# Fitting a minibinder to a bacterial cyclase

The surface this binder covers, on a bacterial cyclase, is made of two helical stretches and the loops beside them. It mixes hydrophobic side chains with charged and polar ones.

The target sequence: MALMLFSFEVDNYDEWKQLFDSDPGGRKSLAKGHRIFRSVDNPNEIFLSVEYASADDARTVLTRLQEAGVFQRFRPRLDPAITELAEEKTY

The starting binder, 63 residues long: RTAVEVNKDFYDEVLEKKPPEAFSKFQSFNYEQIDKSDFSEEEKEELKQFIRDRIDELLEENQ

Folding the sequences together gives this model.
Amino acid sequence: MALMLFSFEVDNYDEWKQLFDSDPGGRKSLAKGHRIFRSVDNPNEIFLSVEYASADDARTVLTRLQEAGVFQRFRPRLDPAITELAEEKTY
Amino acid sequence: RTAVEVNKDFYDEVLEKKPPEAFSKFQSFNYEQIDKSDFSEEEKEELKQFIRDRIDELLEENQ
């Protein structure tokens, strides 16, 4: 299981969400799910996590996002990170 | 604004920043993504036609 993490700012959330839902990177064929977080203090600052079965699947979609031009349109504040779960704890 | 209009703006903004030698790969990739999308068949053709027309316009501007 691998999680791809993004952070970026949008001009208009609803318009960004319409583009996201159209799936320009083709994530639906490989992704298991996603979570979208909006900063409480700046709701146009978006934190996005997308879950894949493997890091290789995440890399495939990352390449597709680059080819689609998503990062030319929405420049991440940090480079997209492909991560693996190190610990999960419930309190 | 509609999802079609938002996607057209996206394609236009990206194409304006790409060199002409990248247009064919951009078109091939995005046609494939459009075909796999949940857009209606009419919307898919509209998006593909927009990409084709915009590429033709940009190639003429670069002459």

Every structure and outcome here comes from computation, and none from an assay. Each trial mutates the reference, meaning the best design so far. Mutated residues always belong to the binder, and the residues they contact belong to the target.

## The face around target A68 and R73

Binder F29 packs against target R64, E67 and A68. Is F29R likely to improve, impair or maintain binding? It likely impairs it severely, and no reliable bound arrangement emerges. A positive charge may sit poorly beside R64, where a hydrophobic ring used to lie.

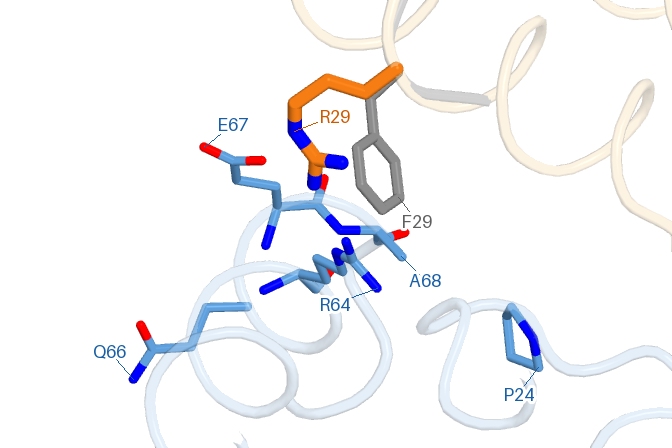
F29R (old side chain gray, new one orange) overlaid on the earlier pose, with target R64, E67 and A68 in blue. Here and below, any dashes link polar atoms that lie close in one sampled model; only those that persist from model to model count as bonds in the text.

Binder F10 rests on target L19, G69, V70 and R73, while D38 forms a salt bridge with K28. Does F10L with D38N leave binding intact? No, predicted binding falls sharply and the pose becomes uncertain. The lost ring, the lost charge or both could be responsible.

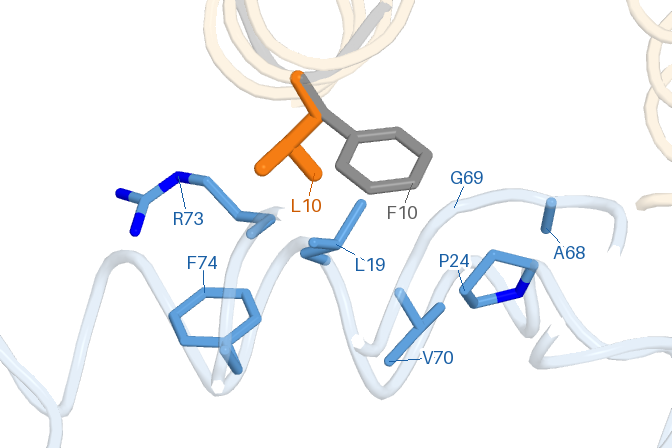
F10L overlaid on the earlier pose, near target L19, V70 and R73.

Next to F10, binder E13 packs against target R73 and pairs with its charge. Would F10Y with E13I be a step backward? Yes, a long one in the prediction, with no dependable pose. An added hydroxyl in a hydrophobic patch and a missing salt bridge are both plausible causes.

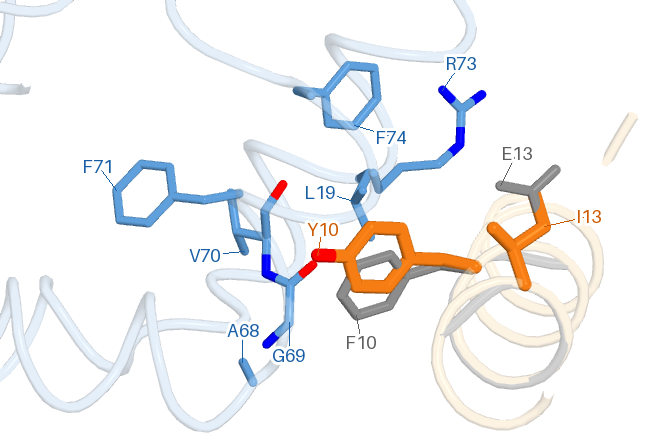
F10Y and E13I overlaid on the earlier pose, near target L19, V70 and R73.

Binder N30 only grazes target A68, which its neighbor F29 covers along with R64 and E67. Would F29M with N30M mature affinity? Yes, predicted affinity rises, and this becomes the reference.

M29 keeps the ring's partners, while M30 reaches target P24. Binder F10 trades G69 for P24, and D9 gains a salt bridge to R73. Wider hydrophobic coverage probably helps, though neither methionine can take the credit alone.

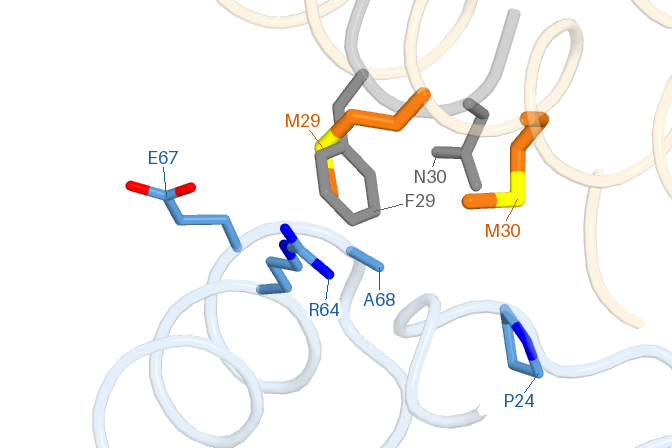
F29M and N30M with target P24, R64, E67 and A68.

## Around target P24 and L19

Binder K25 now forms a salt bridge with target E67, and Q33 lies against P24. What is K25I with Q33D likely to do to binding? It likely impairs it badly, leaving no trustworthy pose. The pair removes a charge partner and puts a short acid near target D23, and either might be costly.

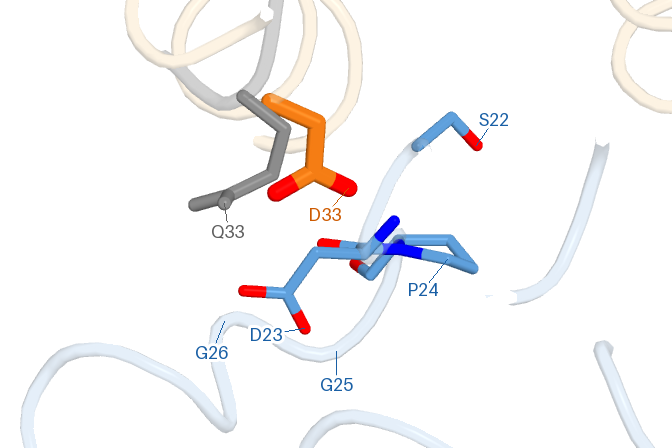
Q33D overlaid on the earlier pose, beside target D23 and P24.

In this reference, binder F10 touches target L19, P24, V70 and R73. Does F10L alone leave binding intact? No, modelled binding weakens. Leucine holds only L19, and the binder's D9 loses its salt bridge to R73. The smaller side chain seems unable to span the patch.

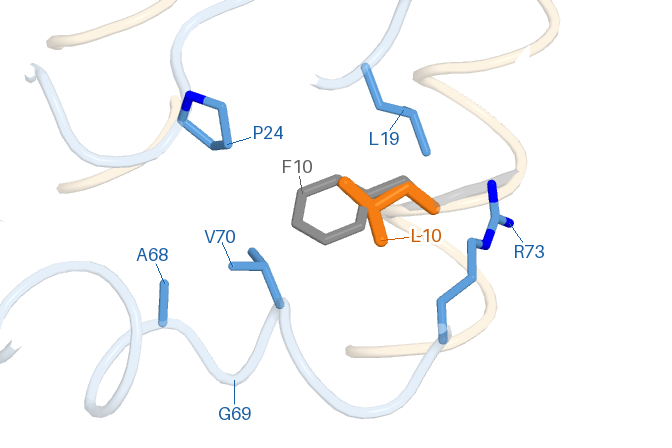
F10L among target L19, P24, V70 and R73.

## The edges at target Q18 and G69

Binder A3 sits against target Q18. Would A3N set the binder back? No, the prediction is more like standing still, so the reference keeps alanine. Asparagine retains the contact and adds a backbone hydrogen bond with Q18, which may merely replace a bond to water.

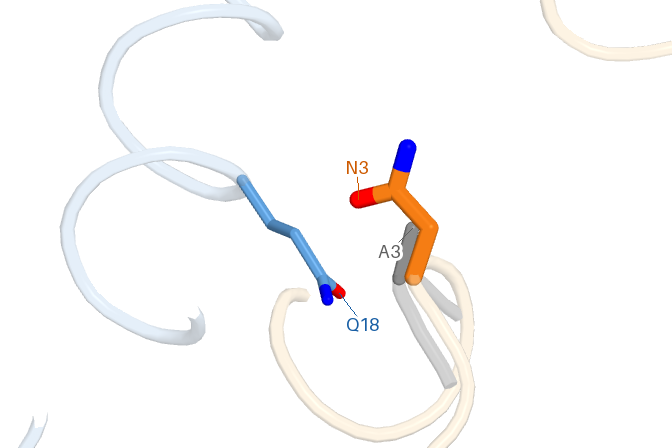
A3N beside target Q18.

Binder V14 packs on target G69. Would V14A count as affinity maturation? Yes, computed affinity improves, and the mutation is carried forward. Alanine only brushes target A68, but binder F10 now packs there too. Trimming this side chain may let the ring settle more fully.

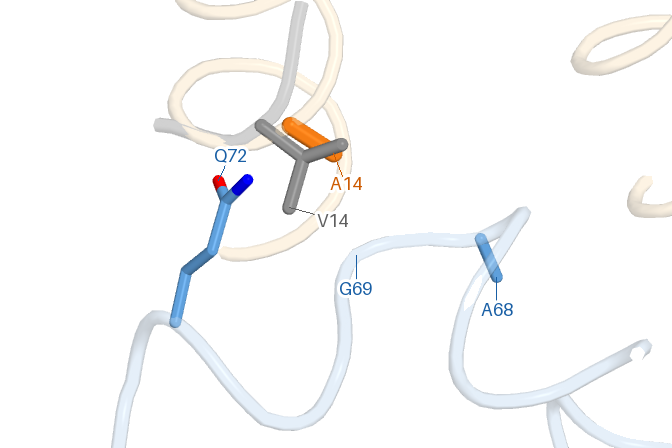
V14A near target A68, G69 and Q72.

## From target A68 across to S22 and Q72

Binder F26 leans on target A68, and Q33 on P24. Should we expect F26Y with Q33E to help, hurt or change nothing? It is expected to hurt greatly, and the binder finds no convincing placement. The hydroxyl could crowd the interface, or the new acid could repel target D23.

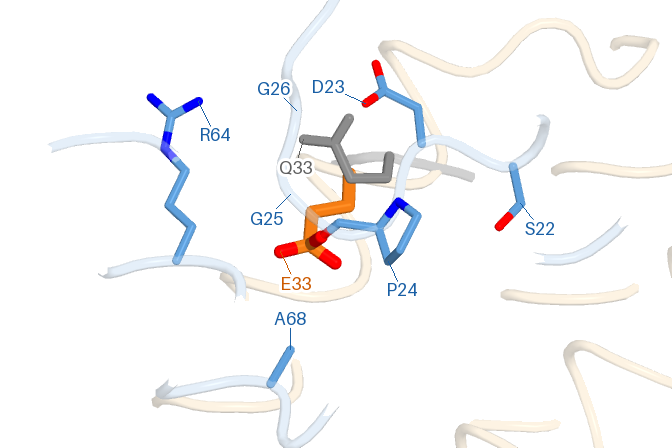
Q33E near target D23, P24 and G25.

Binder N7 hydrogen-bonds to target S22, and K17 packs against Q72. Does binding survive N7I with K17S? Yes, and it is predicted to improve, so both join the reference.

I7 packs on S22, and S17 hydrogen-bonds to Q72. Binder E13 also gains packing and a backbone hydrogen bond with Q72, while binder K18 bonds to the backbone of A68. A closer fit along this edge may explain the gain, which belongs to the pair.

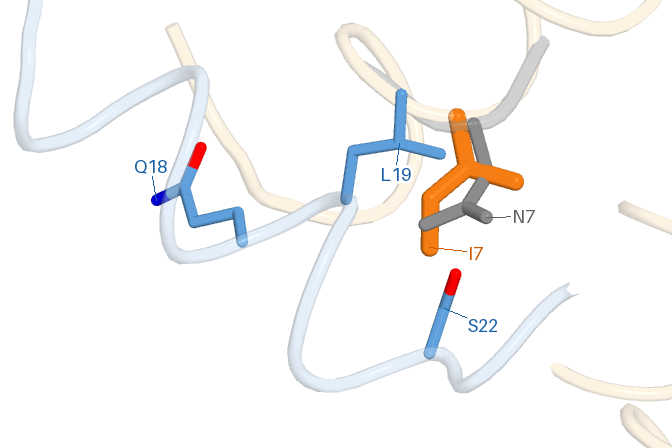
N7I with target Q18, L19 and S22.

Binder D9 forms a salt bridge with target R73, and A14 lightly touches A68 and Q72. Would D9A with A14N be a step backward? Yes, predicted binding worsens greatly. A9 hardly reaches R73, N14 presses on G69, and binder E13 lets go of Q72. Lost charge pairing and renewed bulk at position 14 may both contribute.

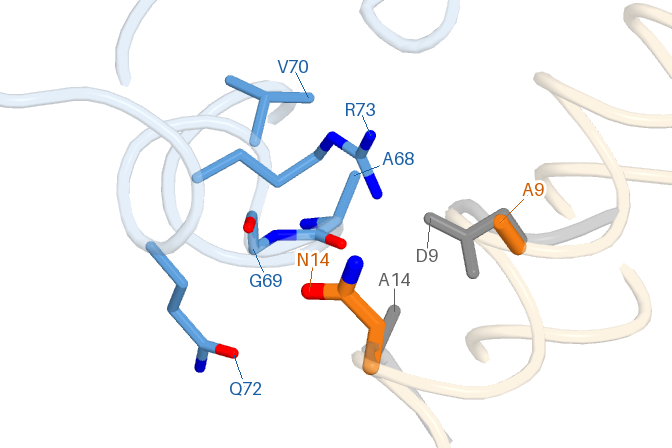
A14N and D9A near target G69, Q72 and R73.

## The polar rim

Binder V6 packs on target E15 and Q18, while K25 pairs with E67. Would V6I with K25R raise affinity? No, predicted affinity stays flat, and the reference stands. Both new residues keep the old partners, as suits swaps that preserve hydrophobicity and charge.

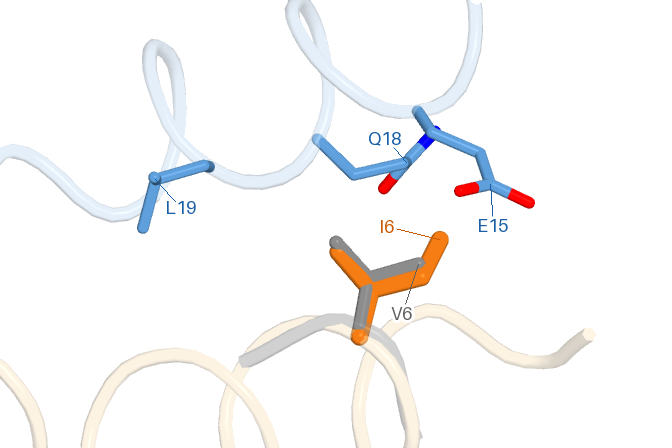
V6I beside target E15, Q18 and L19.

Binder E13 engages target Q72 and R73, and binder K18 hydrogen-bonds to the backbone of E67 and A68. How is binding likely to respond to E13R with K18Y? It likely suffers a large loss. Y18 still finds backbone bonds, to E67 and G69, and packs on A68. R13, however, leaves Q72 and sets a positive charge near R73. That repulsion is the natural suspect, though it is not tested alone.

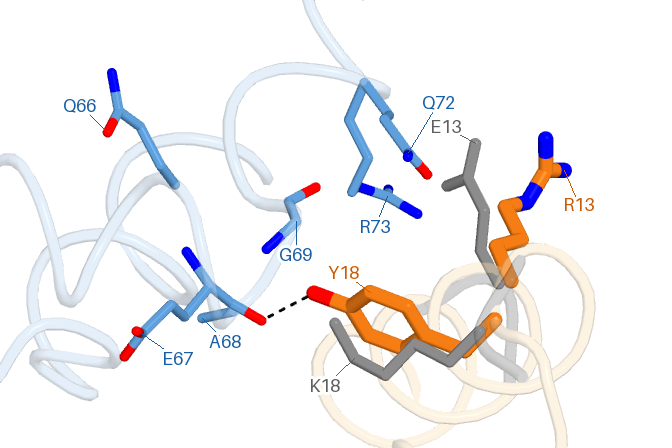
K18Y and E13R with target E67, A68, Q72 and R73.

Back at binder A3, the contact is with target Q18. Does A3M leave binding intact? No, it is predicted to weaken it. Methionine keeps Q18 and reaches D21 as well, so the contacts offer no clear explanation.

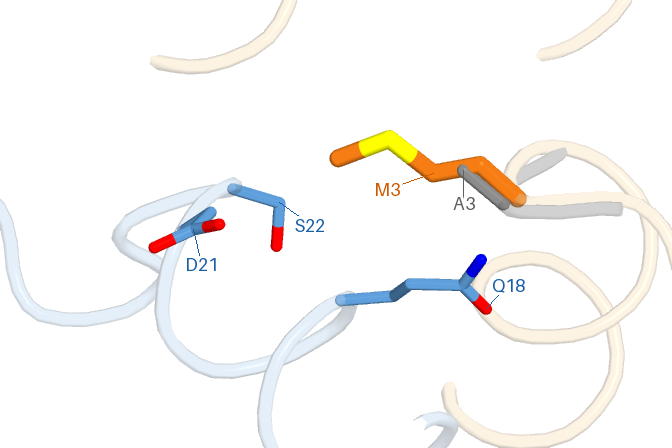
A3M near target Q18, D21 and S22.

## The hydrophobic center and its neighbors

Binder F10 now spans target L19, P24, A68, V70 and R73. Would F10H lose ground? Yes, modelled binding worsens. Histidine keeps L19 and V70 and hydrogen-bonds to the backbone of A68, but gives up P24 and R73. A smaller, polar ring apparently covers this patch less well.

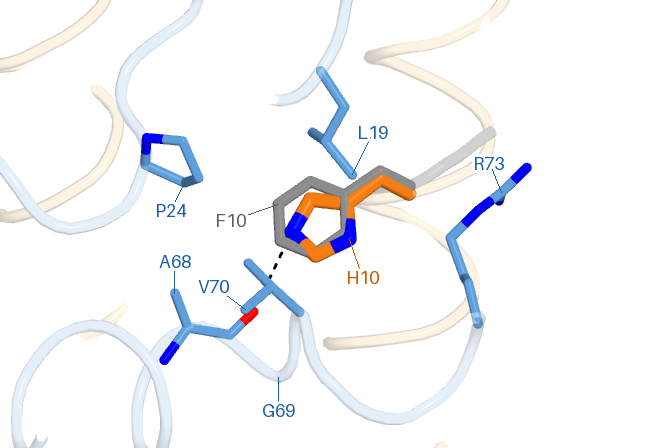
F10H among target L19, P24, A68, V70 and R73.

With F10 making those same contacts, would F10L mature affinity in this reference? No, predicted affinity erodes steeply, and no reliable pose remains. The penalty exceeds that of the earlier lone F10L, perhaps because the interface now depends more on the ring.

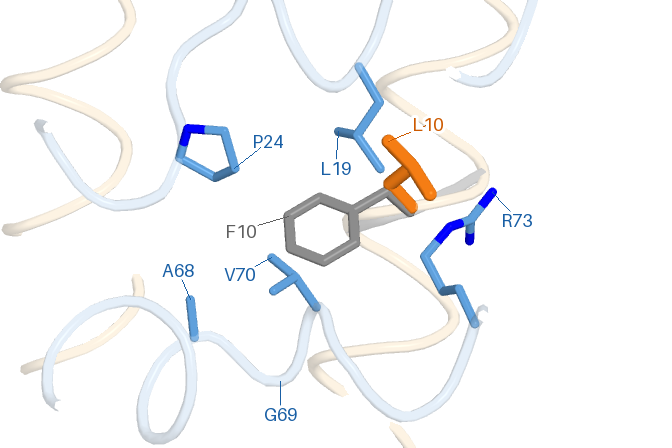
F10L overlaid on the earlier pose, among target L19, P24, A68 and V70.

Binder K18 bonds to the backbone of target E67 and A68, and M29 packs on R64 and A68. Is K18T with M29Y likely to strengthen, weaken or preserve binding? It likely weakens it drastically. T18 makes no lasting contact, probably being too short. Y29 keeps R64 and hydrogen-bonds to E67, but it leaves A68, as does binder F10. Either mutation could drive the loss.

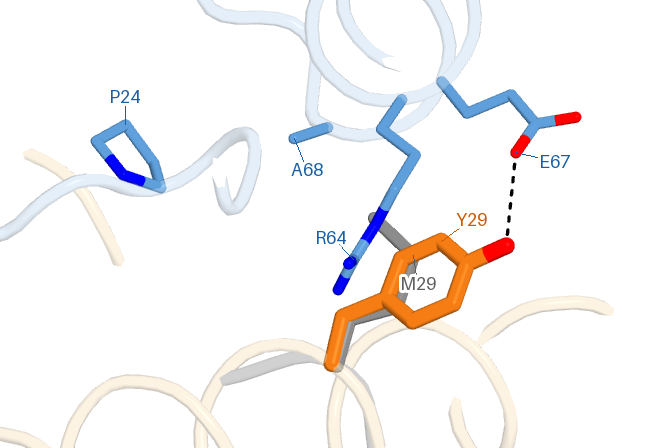
M29Y with target R64, E67 and A68.

Binder F26 packs only against target A68. Does F26A leave binding intact? No, computed binding drops sharply. Alanine loses steady touch with the target, binder E13 releases Q72, and binder K18 loses its bond to A68. The ring may brace neighboring contacts as well as make its own.

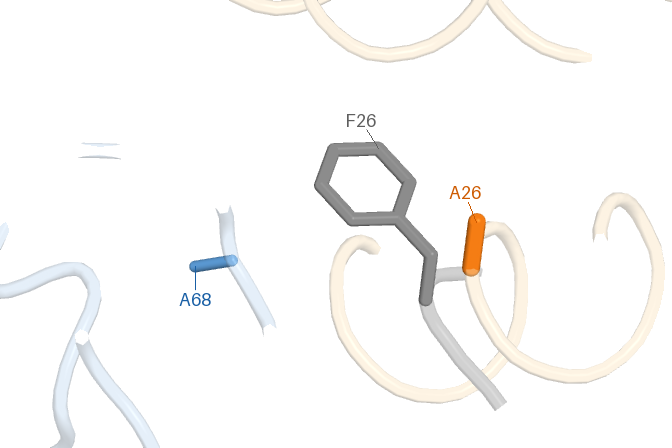
F26A beside target A68.

Binder F10 covers the patch around target L19 and V70, and both it and M30 touch P24. Would F10Y with M30Y be a setback? Yes, a major one in the prediction, with no credible pose. Two bulky, hydroxyl-bearing rings may overcrowd the space around P24, but their effects cannot be separated.

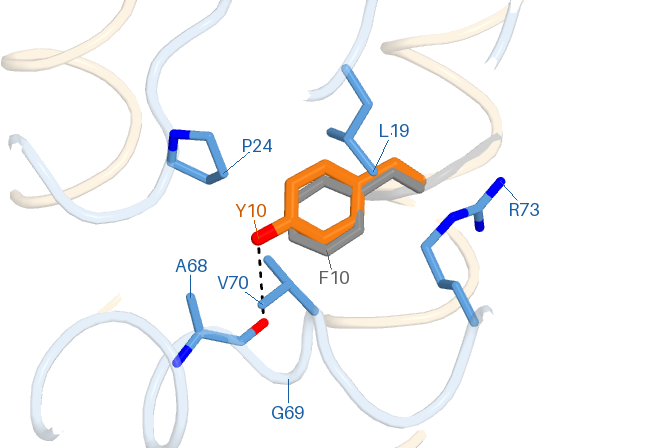
F10Y overlaid on the earlier pose, near target L19, P24 and V70.

## What this surface asks of a binder

The best design carries N7I, V14A, K17S, F29M and N30M. It has a confidently modelled interface and is predicted to bind far better than the start.

Its sequence: RTAVEVIKDFYDEALESKPPEAFSKFQSMMYEQIDKSDFSEEEKEELKQFIRDRIDELLEENQ

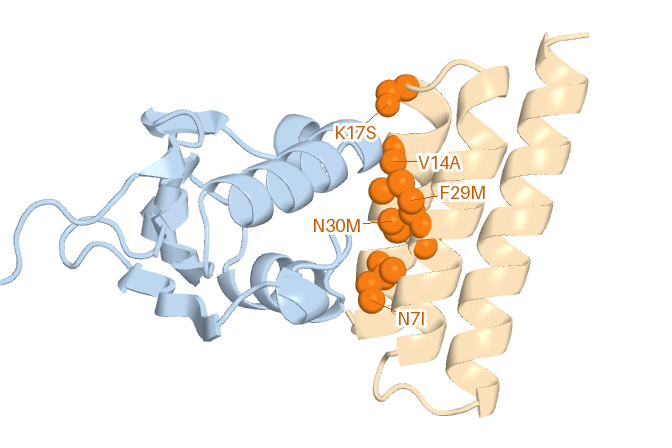
The final complex, with the target pale blue, the binder pale orange and side chains that differ from the start as orange spheres.

The predictions favor phenylalanine at binder position 10, spread across target L19, P24, A68, V70 and R73, and another at 26 against A68. They favor a small alanine at 14. Methionines at 29 and 30, covering R64, A68 and P24, help as a pair, as do isoleucine at 7 against S22 and serine at 17 bonding to Q72.

Around that center, they favor keeping binder D9 and E13 facing target R73, a positive residue at 25 facing E67, K18 reaching the target backbone, and Q33 on P24. This evidence is less direct, since those positions change only alongside others.

The changes to avoid are leucine or histidine at binder position 10, alanine at 26, arginine at 29 and methionine at 3. Tyrosine at 10 and acids at 33 also fare badly, though only in combinations. On this surface, an extra contact does not by itself mean better predicted binding.